# Editing a nanobody against an Acetobacteraceae helix-turn-helix transcriptional regulator

Target, the helix-turn-helix regulator: MSLATRLRTLREHATLGQAEVAAALDVSIPTVSEWESGKKKPSRHRIPALARLFGVSTDYLLSGQELRLPDRDENGEEESLVALYRAADREVKIAVMTLLRAASDKN

Starting nanobody, numbered sequentially along the chain: QVQLVESGGGLVQPGGSLRLSCAASGFISDFMVIGWYRQAPGKQRELVARFIGGDTIVYADSVKGRFTISGDNAKNTVYLQMNSLKPEDTAVYYCNAKKTPRYSPPIIDDYWGQGTQVTVSS

All structures and binding effects here are model predictions, and experiments might show something different.

1. The first design made the edit R50H in CDR2 of the starting binder, the initial reference. R50 formed a salt bridge with target E20 and hydrogen-bonded to the backbone of target T15. Computed binding held about level, and the reference stayed. H50 made only a hydrogen bond to E20, suggesting that a shorter polar partner could serve this carboxylate.

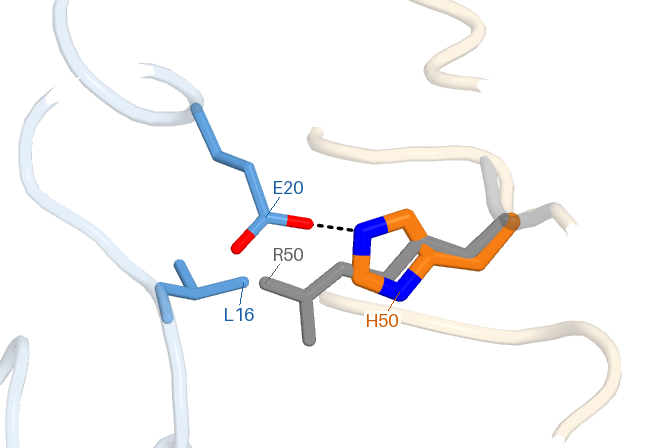
R50H near target L16 and E20, with the old binder laid onto the new pose (old side chain gray, new orange, target residues blue). Throughout, dashed lines are the polar contacts of just the one model drawn; the discussion ignores those that don't recur across predictions.

2. I52R and G53V came together in CDR2. I52 lay against target L16 and E20, while G53 grazed target L53. Computed binding went down, and the pair was dropped. No reliable pose emerged. A charge beside L16 or crowding where glycine had been could each be responsible.

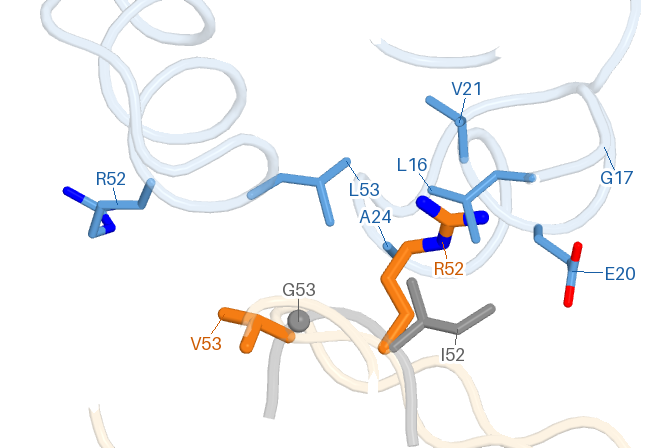
I52R and G53V laid onto the earlier pose, near target L16, E20 and L53.

3. This design combined D55S and V58S, also in CDR2. D55 had no consistent target contact, and V58 rested on target E20. Computed binding went up, making this the reference. S55 still lacked a partner, but S58 added a hydrogen bond to E20. A hydroxyl plausibly suited that carboxylate better than valine did, although removing the charge of D55 may also have helped.

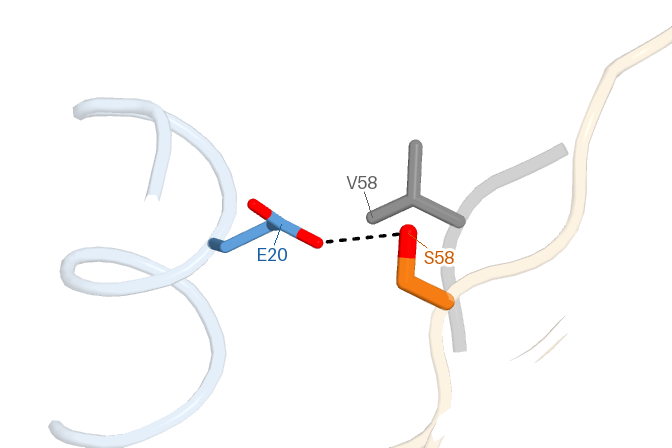
V58S beside target E20.

4. M32P in CDR1 was paired with the reversal S58V. M32 touched target A14 and F54, and S58 hydrogen-bonded to target E20. The pair sent computed binding down and was not kept. The pose was too uncertain to interpret, though valine could not have made the serine's bond, and proline may have strained CDR1.

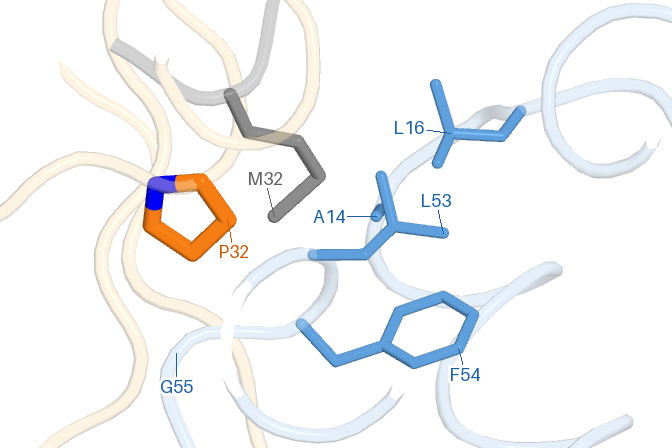
M32P among target A14, L16 and F54.

5. I108T changed a CDR3 residue that sat against target H13 and A14. Computed binding went down, so isoleucine stayed. T108 reached only A14, and its smaller, more polar side chain probably covered this end of the helix less well.

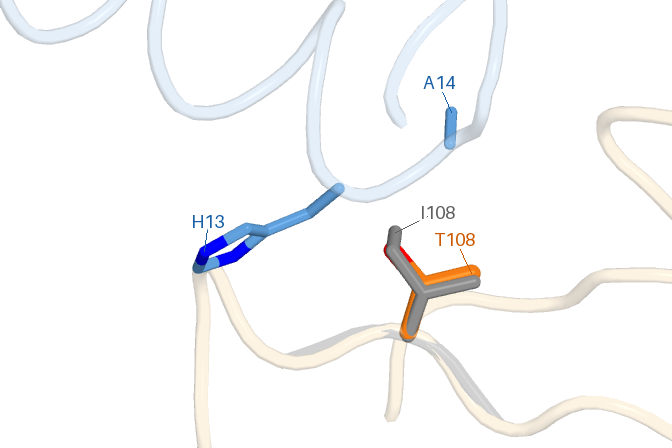
I108T at target H13 and A14, with the old binder laid onto the new pose.

6. R50H returned, now with F27Q in CDR1. F27 had no regular target partner, while R50 held target T15 and E20. Down went computed binding, and both edits were discarded. The model found no dependable pose. Since R50H alone had been tolerated, F27 may have supported the binder's own loop, but the background had also changed since that test.

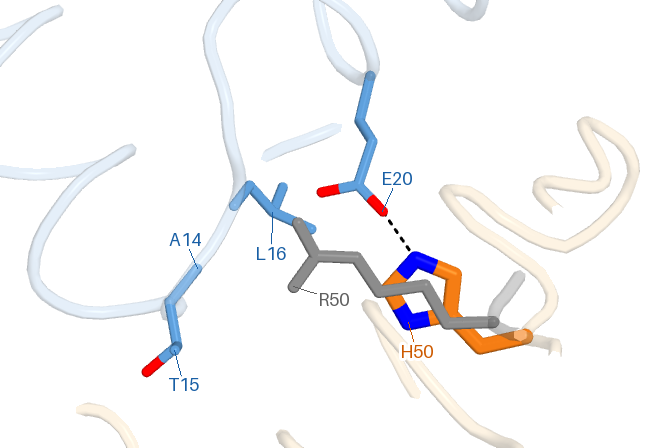
R50H near target T15, L16 and E20.

7. M32I replaced the methionine lying on target A14 and F54. With this edit computed binding went up, and the design became the reference. I32 touched the same two residues, and the bond from binder S58 to target E20 disappeared, so the contacts did not explain the gain. A stiffer, more compact side chain may have fitted the hydrophobic patch better.

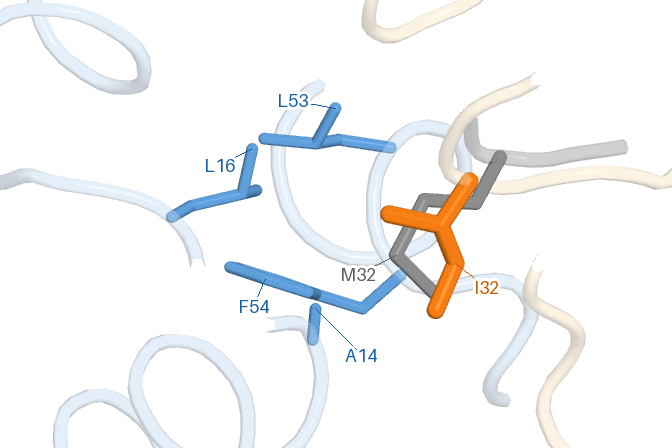
M32I among target A14, L16, L53 and F54.

8. P101R altered a CDR3 proline with no lasting target contact. Computed binding went up, and the edit was carried forward. R101 only brushed target E74, but the pose moved. Binder K99 formed a salt bridge with target E79, and binder R102 engaged target V56 and the G55 backbone. Binder P105 left target V56 and Y60, and binder P106 left target T9. The benefit was probably indirect, through a reseated loop and perhaps more positive charge near an acidic stretch.

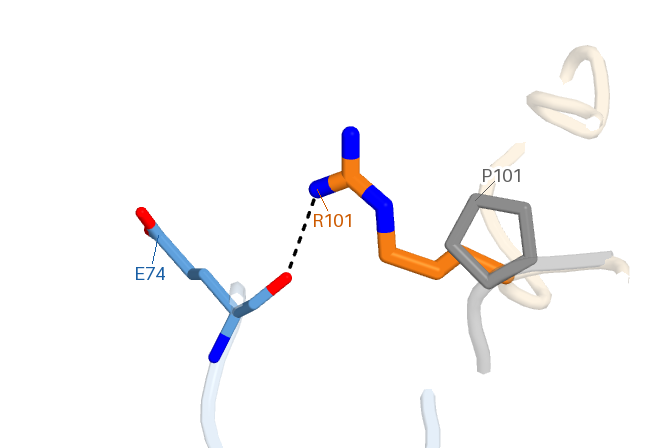
P101R near target E74, with the old binder laid onto the new pose.

9. I108L swapped the isoleucine on target H13 and A14 for its isomer. Computed binding went down sharply, and the reference stood. L108 kept both contacts, yet the pose shifted. Binder K99 and R102 lost the contacts they had just gained, while binder P105 and P106 picked up others. Together with the threonine result, this suggested that both the bulk and the branching of isoleucine mattered.

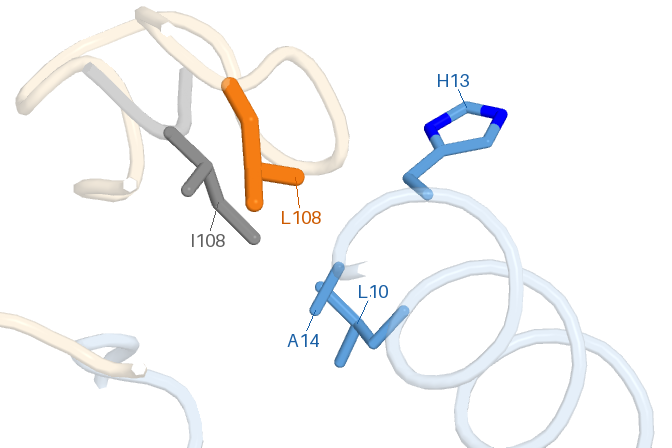
I108L beside target L10, H13 and A14.

10. Y103F removed the hydroxyl from a CDR3 tyrosine that by now only skimmed target E66 and E74. There was little change in computed binding, and the edit was not adopted. F103 skimmed the same residues, and the salt bridge from binder K99 to target E79 vanished. Neither hydroxyl nor bridge seemed essential.

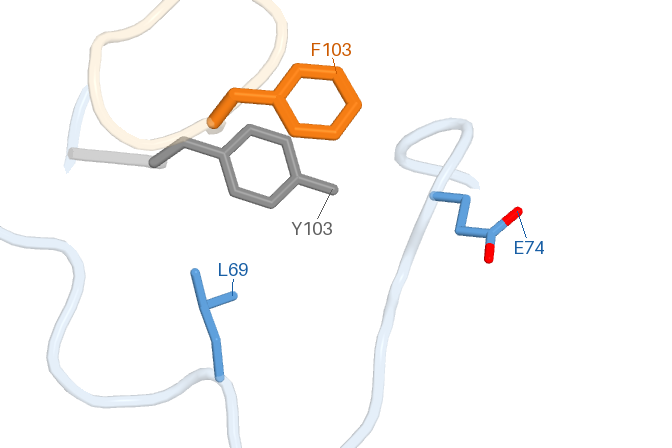
Y103F near target L69 and E74.

11. I52Y in CDR2 accompanied S104Q in CDR3. I52 contacted target L16 and E20, and S104 hydrogen-bonded to the backbone of target G64. Computed binding was essentially unchanged, as was the reference. Y52 added target A24 and a bond to the E20 backbone, while Q104 added target Q65 and a bond to the E66 backbone. However, the pose shifted, separating binder I32, T56 and K99 from target A14, A23 and E79, respectively. Gains and losses may have cancelled.

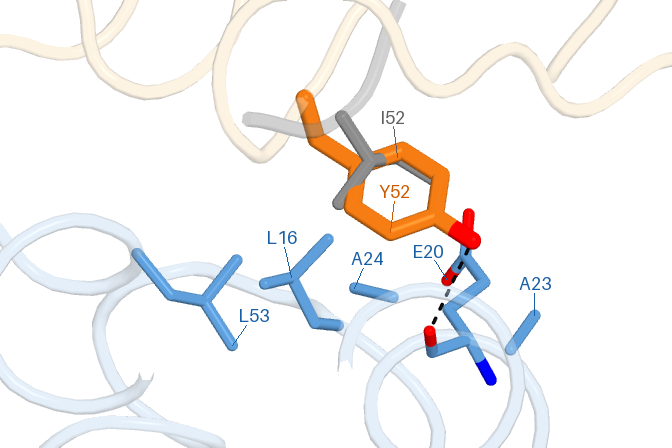
I52Y among target L16, E20, A23 and A24.

12. I32Y put an aromatic ring in place of the isoleucine on target A14 and F54. Computed binding went down steeply, so I32 remained. Y32 kept both partners and added target L53, but binder I108 came away from target A14. The ring may have been too bulky for this patch, despite touching more of it.

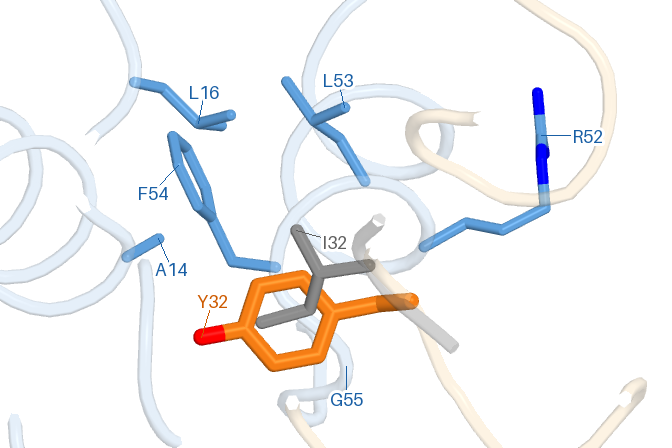
I32Y among target A14, L53 and F54.

13. K98H and T100I were made together in CDR3. K98 leaned on target A14, while T100 touched target G55 and hydrogen-bonded to the backbone of target F54. The pair took computed binding far down and was set aside. No trustworthy pose remained. Isoleucine lacks threonine's hydroxyl and histidine lacks lysine's flexible reach, but their effects could not be separated.

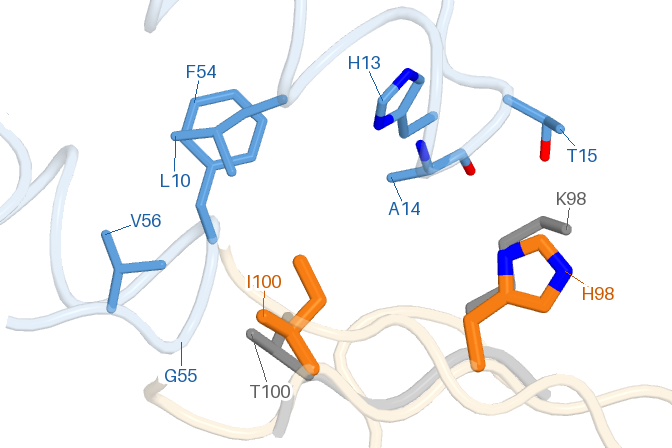
K98H and T100I near target A14, F54 and G55.

14. R102Y and P106Y placed two tyrosines in CDR3. R102 bonded to the backbone of target G55 and touched target V56 and E66, and P106 rested on target V56 and Y60. Computed binding went down a long way, and neither edit was kept. In a shifted pose, Y102 met target L67 and Y106 met target E66, while binder P105 took over V56 and Y60. Losing the arginine's bond or the proline's compact, rigid ring could each have unsettled the loop.

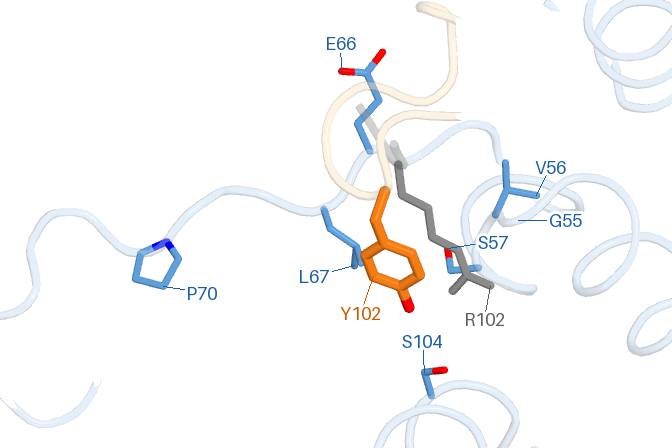
R102Y near target G55, V56, E66 and L67.

15. I32P tested proline alone at the position facing target A14 and F54. By a wide margin computed binding went down, leaving the reference in place. P32 kept F54 but lost A14. Proline probably filled the patch poorly or distorted CDR1, which may also explain the earlier design containing M32P.

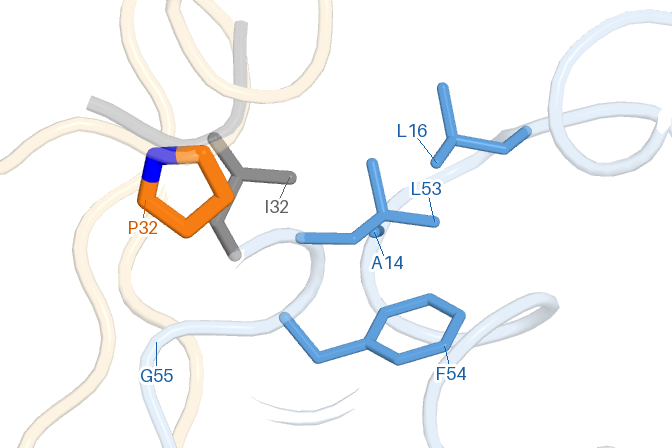
I32P among target A14, L16 and F54.

16. R101N replaced the arginine that lightly touched target E74. Computed binding went down, and arginine was retained. N101 had no stable partner, and the pose moved, with binder R102 leaving target G55 and V56 for a salt bridge with target E78. Since asparagine and proline both fared worse than arginine, its length or charge probably mattered beyond simply removing proline.

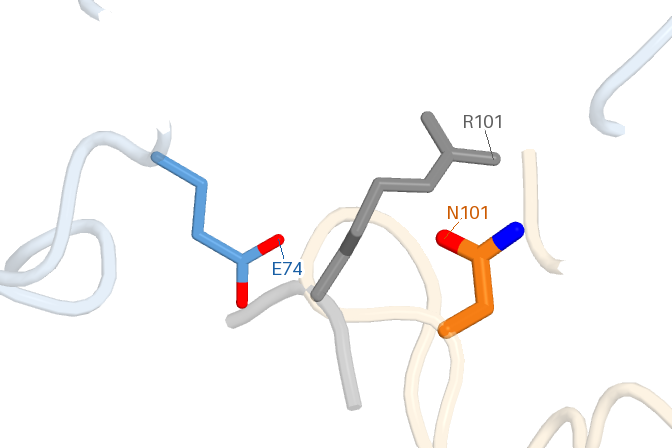
R101N near target E74.

17. Y103R and S104N changed neighbouring CDR3 positions. Y103 made glancing contact with target E66 and E74, and S104 bonded to the backbone of target G64. Computed binding went up, giving a new reference. R103 barely reached E66, whereas N104 lay against target Q65 and E66 and bonded to the E66 backbone. Binder R102 gained target S57, and the K99 salt bridge was lost. The amide's fit or the added positive charge could account for the gain, as neither edit was tested alone.

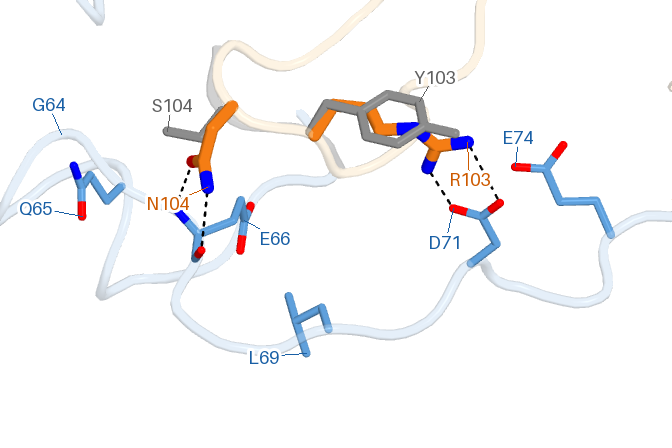
Y103R and S104N near target G64, Q65, E66 and E74.

This last design was the best overall, carrying M32I, D55S, V58S, P101R, Y103R and S104N. Its computed binding was far above that of the start, and its interface was modelled with confidence.

Final nanobody: QVQLVESGGGLVQPGGSLRLSCAASGFISDFIVIGWYRQAPGKQRELVARFIGGSTISYADSVKGRFTISGDNAKNTVYLQMNSLKPEDTAVYYCNAKKTRRRNPPIIDDYWGQGTQVTVSS

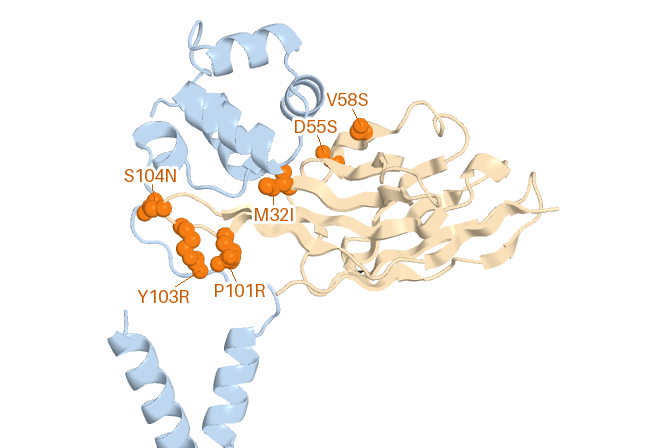
The final complex, with the target pale blue, the binder pale orange and side chains that differ from the start as orange spheres.

For this target, the predictions favor compact hydrophobic side chains around its A14: isoleucine at binder position 32, which also covers target F54, and at 108, which also covers target H13. Near target E20 they favor polar partners, binder R50 and S58, with binder I52 against target L16 and binder T56 against target A23 and A24.

In CDR3, the favored arrangement has hydrogen bonds from T100, R102 and N104 to the backbone of target F54, G55 and E66, with K98 on target A14 and P106 on target V56 and Y60. Evidence for these positions comes from modelled contacts and paired edits. Arginine is favored at binder 101 despite little direct contact, while the salt bridge from binder K99 appears dispensable.

The predictions argue against proline or tyrosine at binder 32, leucine or threonine at 108, and the paired replacements tried at 52 and 53, 98 and 100, and 102 and 106. Extra contacts alone were a poor guide to computed binding, especially when they cost contacts elsewhere.